User: A phenylalanine on a strand marks this site on a DUF4286 domain-containing protein from Flavobacteriales. How does the minibinder meet it?

Target: MRQISFNRRSNRILYNITISLEARIFPEWLAFMKENHIPKVFETGCFSGYKICRIIDESTKNYSVSLQYFAVNEEKFRLYSKEFAPSLQMEYSVRFGSNAPAFTTVLHALEEGEIASEIEPSKN

Starting binder: GALERFAAFFKNPTDFAYFAVGLLMDYARKNGYPEEEVLRLAKEIVEKLISRPDEFEKLRSEAARYIAEGNYEKFIELLLRFVEEN

A model of the two together, with the target as the first chain:
């Protein structure tokens, strides 16, 4: 039996930040994040990438987003949390106040993969 | 709110502390307080909440109630009392 393995163990910590804002704030928030905040986060060397997603929720009119940073590894994430996160989180909270409050969730990726693509059998 | 996103800010002292800083900054700007003095207070609040999780637990439910009621003035008063007492 063959086992498919992944070579991306360095991305096993996902640092997720959920931001609650109104849709009218989103362009300003995104501009600040892309032009100022995220570059500072990457200057620490602790993350290899990021993704911003809109959270789809039919029960609210708010425009909530998920900002997910991919930690280089567990050691770098601990370094970030201890040495860099306090000043960066303070800067963010000072900039946005209650207009875009955020909370964090640390995720450990347990399983990921892709389904090998095969020609779909005919539906008979 | 239907999602209860503000409740999530009270699950740990770090997220709560920075949520509290955000509300403190709003209050300070509305009332014309010098940003430097407010920032010094904000740093003290963060430090005390993170270093004293038992004190965070004591105030968490009252803080969450004030936020749910929209009583941000009482929330700020609670934070100031917390700083004075710790």
């Amino acid at each position: 039996m063959r086992q498919i393995s992944f070579n991306r163990r360095s991305n096993r910590i996902l640092y997720n930040i959920t931001i609650s804002l109104e849709a009218r704030i989103f362009p300003e928030w995104l501009a600040f994040m892309k032009e100022n905040h995220i570059p500072k986060v990457f200057e620490t060397g602790c993350f290899s990438g990021y993704k911003i997603c809109r959270i789809i929720d039919e029960s609210t009119k708010n425009y909530s987003v998920s900002l997910q940073y991919f930690a280089v590894n567990e050691e770098k994430f601990r370094l970030y949390s201890k040495e860099f996160a306090p000043s960066l989180q303070m800067e963010y909270s000072v900039r946005f106040g209650s207009n875009a409050p955020a909370f964090t969730t640390v995720l450990h990726a347990l399983e990921e993969g892709e389904i090998a693509s095969e020609i779909e059998p005919s539906k008979n | 709110g239907a999602l209860e996103r503000f409740a999530a800010f009270f699950k740990n002292p770090t997220d709560f502390a920075y949520f509290a800083v955000g509300l403190l900054m709003d209050y300070a700007r509305k009332n014309g307080y010098p940003e430097e003095e407010v920032l010094r207070l904000a740093k003290e609040i963060v430090e005390k909440l993170i270093s004293r999780p038992d004190e965070f637990e004591k105030l968490r439910s009252e803080a969450a109630r004030y936020i749910a009621e929209g009583n941000y003035e009482k929330f700020i008063e609670l934070l100031l009392r917390f700083v004075e007492e710790n």

Advisor: All structures and outcomes here are computational predictions, not measured in any experiment. Binder helices 1 and 2 touch that phenylalanine, target F103. Helix 2 also spans the target's S98 loop and, with helix 3, meets the target helix bearing M90. Swaps are always in the binder, and their contact partners are the target's.

User: What about Y18R+D26S? Y18 lies against Q89 and M90, and D26 hydrogen-bonds to S98.

Advisor: This mutant ranks far worse than the start. R18 rests on S93 instead, and S26 hardly reaches S98. Losing both ring packing and loop bonds probably hurts.

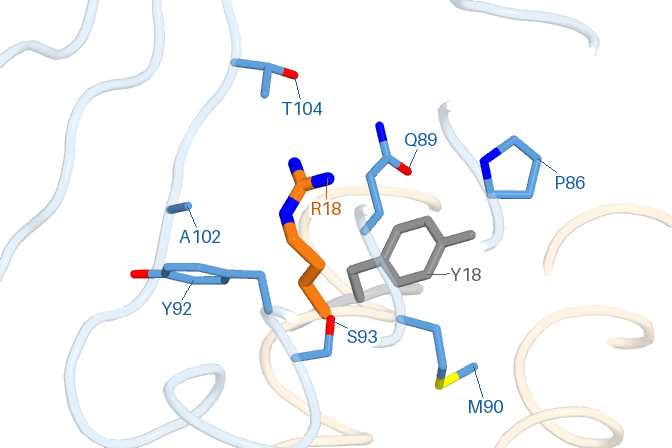
Y18R (old side chain gray, new orange) with target residues in blue, including Q89, M90 and S93. Only one of the repeated predictions is pictured each time, with dashes for its possible hydrogen bonds; the description keeps to bonds found in a majority of the models.

User: And Y18R+L39Q+K43R? Like Y18, L39 contacts M90, which K43 grazes.

Advisor: Predicted binding is much weaker. R18 bonds to the A102 backbone, Q39 moves to V94, and R43 stays marginal. The new bond apparently cannot replace nonpolar cover on M90.

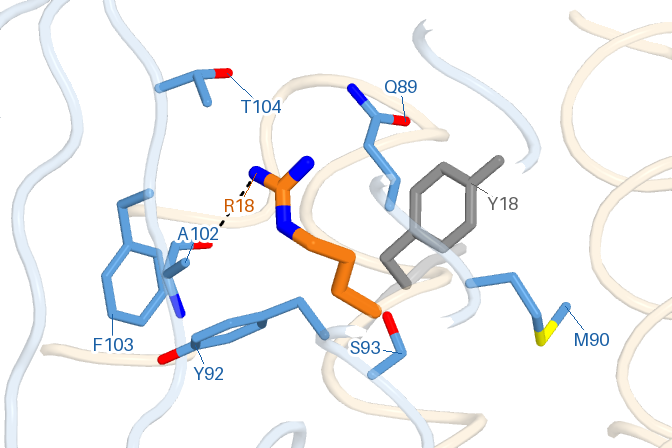
Y18R near target M90, S93 and A102.

User: F19S+D26N+V46L? F19 sits on P101, D26 holds S98, and V46 brushes M90.

Advisor: It ranks far worse. S19 and L46 make only glancing contact, and N26 loses the S98 bonds. A carboxylate may suit this loop better than an amide, though the missing ring could also matter.

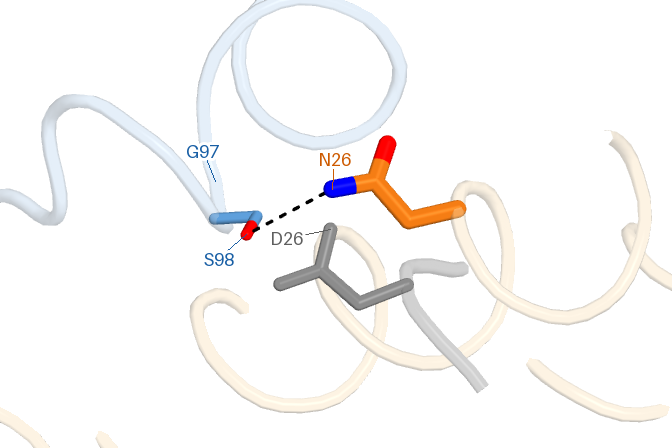
D26N beside target G97 and S98.

User: How does Y18V+M25Y+E35W fare? Y18 covers Q89 and M90, M25 meets V94, and E35 skims it.

Advisor: The swaps are predicted to be severely damaging. No reliable binding arrangement emerges, so contacts cannot explain why.

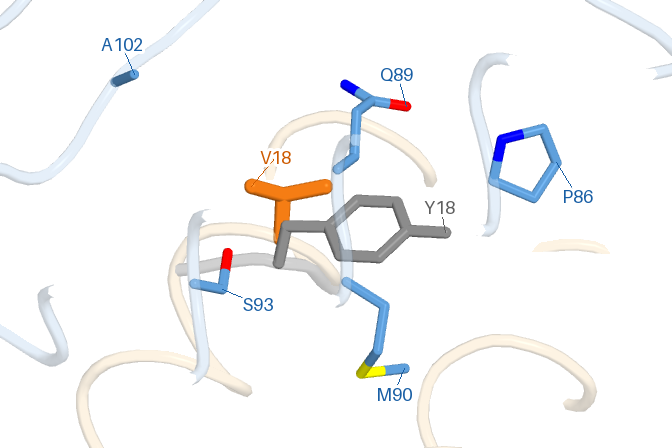
Y18V overlaid on the earlier pose, near target Q89 and M90.

User: L3K+D15L+K43Y? L3 has no stable partner, D15 touches F103 and bonds to T104, and K43 grazes M90.

Advisor: These are predicted to be tolerated, ranking about level, so the start remains the incumbent. K3 stays free, L15 keeps F103 but loses the T104 bonds, and Y43 settles on M90. Added packing may offset the lost bonds.

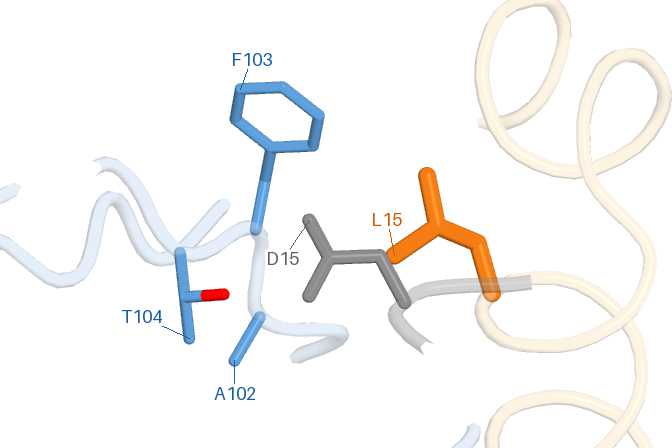
D15L beside target F103 and T104.

User: What of F9M+F10L? F9 contacts P101, A102 and F103, while F10 has no lasting contact.

Advisor: The pair ranks better and becomes the incumbent. The binder shifts: M9 lets go, L10 meets F103, A2 reaches N62, and L3 reaches N99 and P101. Helix 1 seems to sit more favorably, though neither swap can be credited alone.

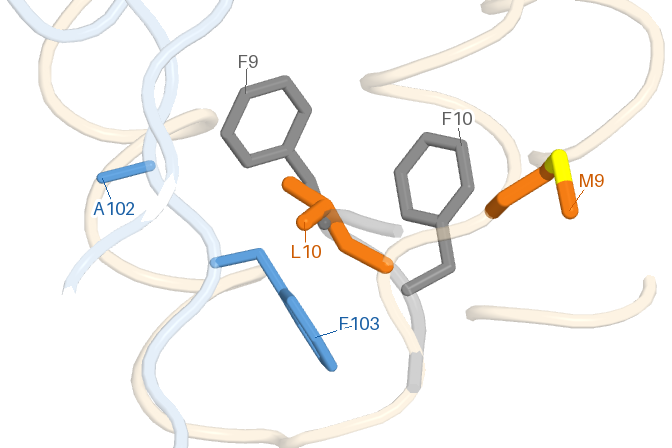
F9M+F10L near target A102 and F103, with the old binder overlaid on the new pose.

User: A2N+F6Y? A2 touches N62, and F6 nestles among target T18, S20, P101, A102 and F103.

Advisor: This mutant is predicted to bind more weakly than the incumbent. N2 disengages, Y6 keeps only P101, and binder L10 leaves F103. The added hydroxyl may fit poorly against the strands.

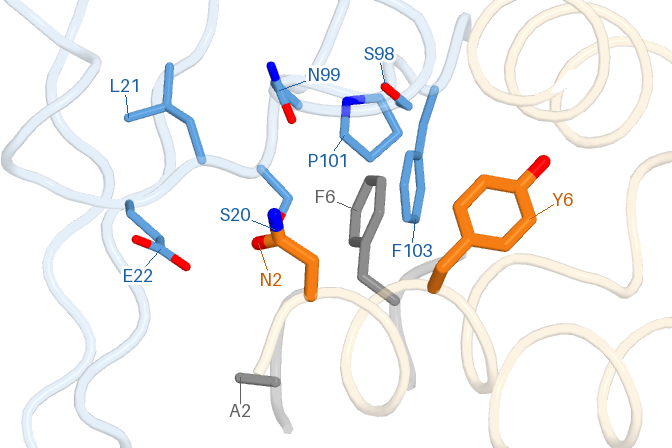
A2N+F6Y with target S20, P101 and F103.

User: And A7F+F19Y+A42L? A7 skims P101, F19 lies on S98 and P101, and A42 brushes M90.

Advisor: It ranks far worse. F7 finds no stable partner, Y19 keeps only P101, and L42 gains nothing. Binder A2 and L3 lose their contacts, so the extra bulk may displace helix 1.

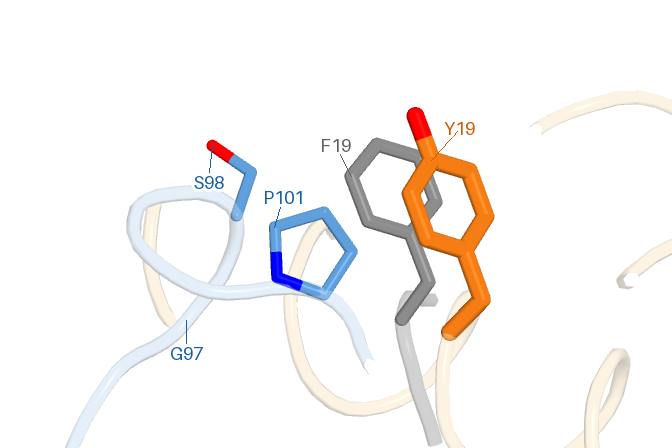
F19Y beside target S98 and P101.

User: F6L+Y18T? F6 spans the strands, while Y18 covers Q89, M90 and S93 and bonds to the P86 backbone.

Advisor: Much weaker binding is predicted. L6 retains only F103. The threonine bonds to Q89 but loses the tyrosine's packing and P86 bond. Both replacements are probably too small for these surfaces.

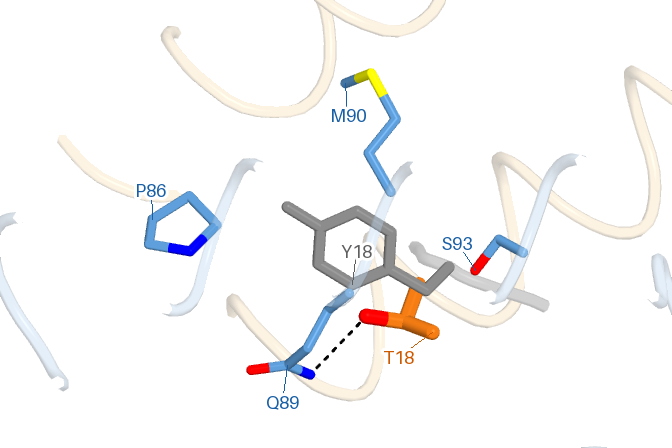
Y18T with target P86, Q89, M90 and S93.

User: What happens with G1N+A2I+D15N? G1 is free, A2 touches N62, and D15 meets F103 and bonds to T104.

Advisor: This mutant is predicted to bind more tightly, and its swaps join F9M+F10L in the incumbent. The pose shifts, bringing binder I2, M9 and F19 onto F103. N1 stays free, and N15 preserves the T104 bonds. Fuller burial of the target's ring plausibly explains the shared gain.

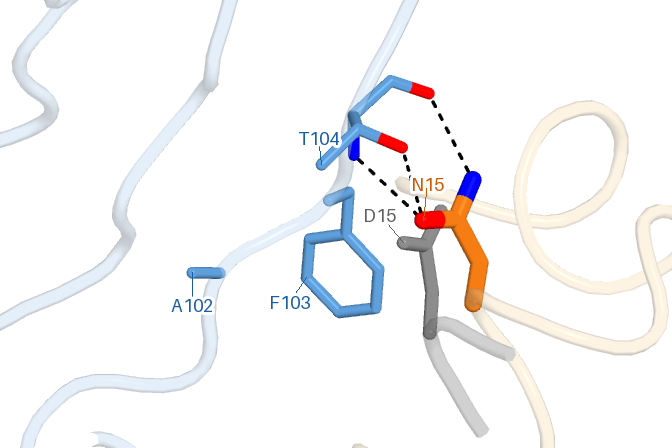
D15N beside target A102, F103 and T104.

User: M25D+R29N? M25 leans on V94, and R29 bonds to its backbone.

Advisor: The ranking is far worse, and the model finds no dependable pose. Possibly aspartate suits the nonpolar valine poorly, and asparagine lacks arginine's reach.

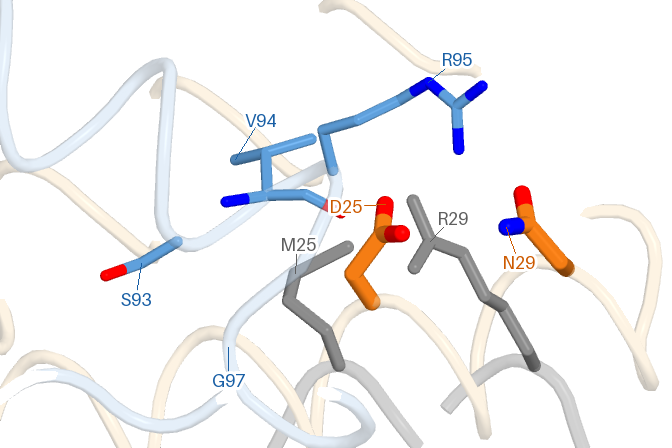
M25D+R29N near target V94 and R95.

User: Y18F+F19L+A42S? Y18 bonds to P86, F19 now contacts F103, and A42 meets M90.

Advisor: It ranks worse. F18 still packs but cannot bond to P86, L19 leaves F103, and S42 stays on M90. The missing hydroxyl and thinner cover on F103 may both contribute.

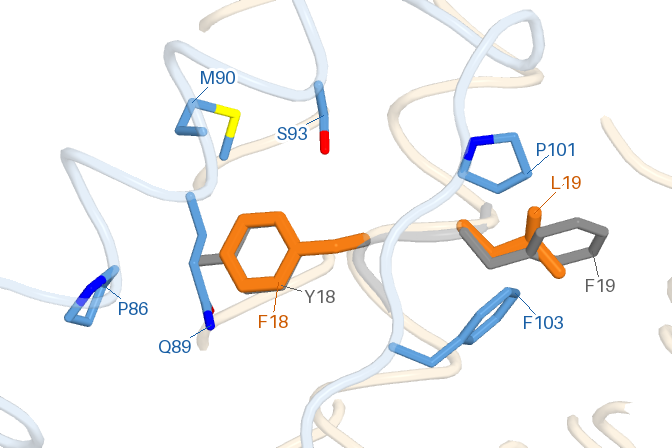
Y18F+F19L with target P86, M90 and F103.

User: How about Y18R+R29L? The old residues bond to the backbones of P86 and V94, respectively.

Advisor: The pair is predicted to be highly damaging. The mutant's placement is uncertain, so blaming lost anchors along the target helix is only an inference.

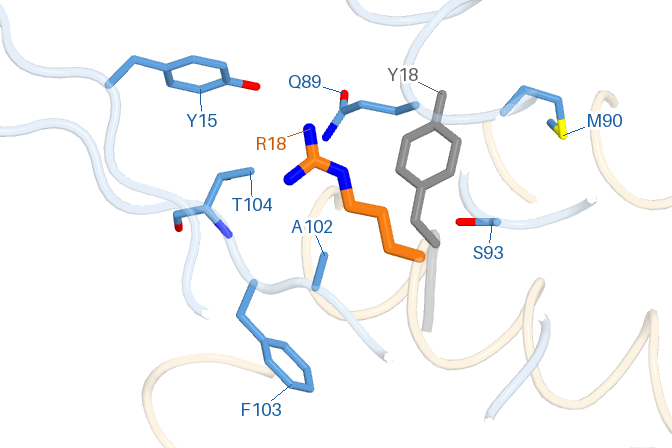
Y18R overlaid on the earlier pose, near target Q89, M90 and S93.

User: Y18N+F19L+K43I? Y18 and K43 both lie against M90, and F19 against F103.

Advisor: Binding is expected to be much weaker. N18 keeps only its backbone bond to S93, L19 slips off F103, and I43 still meets M90. Removing both rings likely strips too much packing.

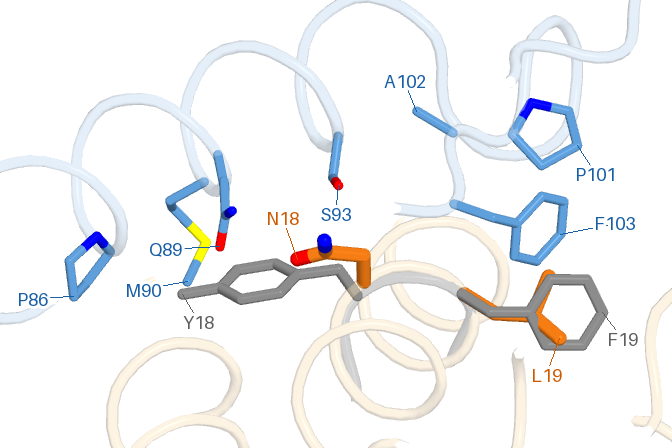
Y18N+F19L with target M90, S93 and F103.

User: Y18F+F19E+R29I? Y18 bonds to P86, F19 touches F103, and R29 bonds to V94.

Advisor: This ranks far worse, with no trustworthy pose to interpret. A charge beside F103 and the loss of hydrogen-bond donors are possible causes.

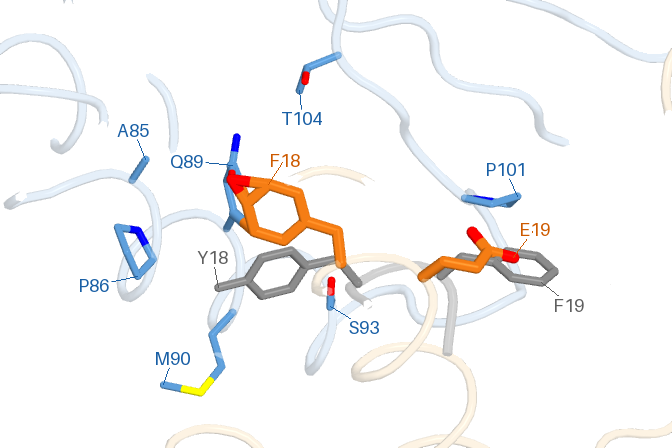
Y18F+F19E near target P86, M90 and P101.

User: And M9L+D26K? M9 contacts F103, while D26 lies along G97 and bonds to S98.

Advisor: The swaps are predicted to be strongly damaging. L9 keeps F103, but K26 scarcely reaches S98, and binder Y18 loses its backbone bond to S93. Lysine is the likelier cause, since its side chain cannot accept the loop's hydrogen bonds.

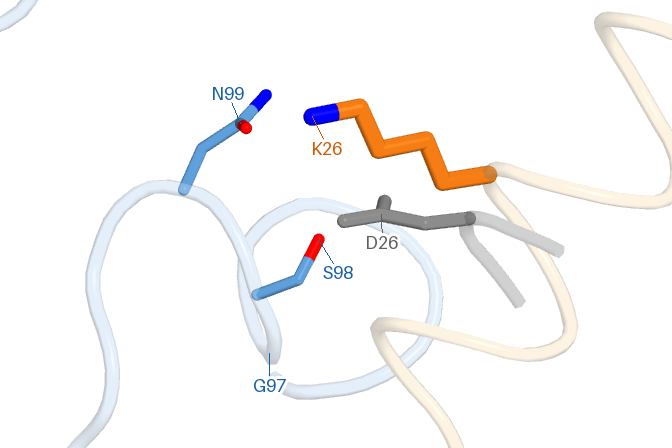
D26K beside target G97, S98 and N99.

User: Which design comes out best, and what does this target want?

Advisor: The incumbent carrying G1N+A2I+F9M+F10L+D15N ranks far better than the start, with a confidently predicted interface.

Final binder: NILERFAAMLKNPTNFAYFAVGLLMDYARKNGYPEEEVLRLAKEIVEKLISRPDEFEKLRSEAARYIAEGNYEKFIELLLRFVEEN

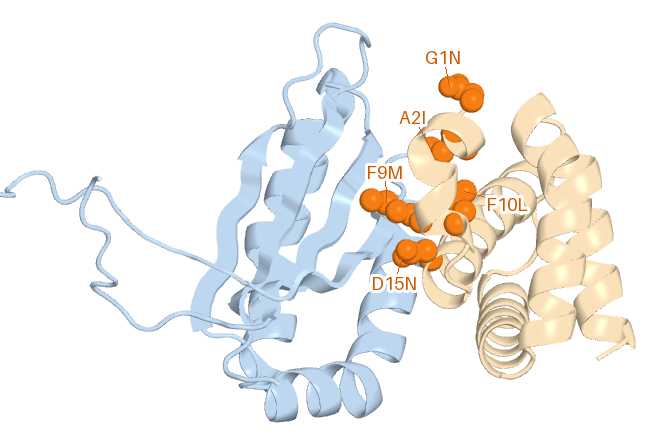
The final complex, with the target pale blue, the binder pale orange and side chains changed from the start as orange spheres.

The predictions favor surrounding target F103 with nonpolar side chains at binder positions 2, 6, 9, 10 and 19, keeping phenylalanine at 6 and 19. Asparagine at 15 bonds to T104, although leucine there is tolerated in one combination.

Along the target helix, they favor tyrosine at 18, whose ring covers Q89 and M90 while its hydroxyl reaches P86. Binder V21, L39, A42 and K43 gather around M90, and M25 and R29 hold V94. At the S98 loop, they favor aspartate at 26 as a hydrogen-bond acceptor.

They disfavor removing the rings at 6, 18 or 19, adding hydroxyls at 6 or 19, and replacing binder M25, D26 or R29. Every mutant combines swaps, so each single-position preference remains an inference.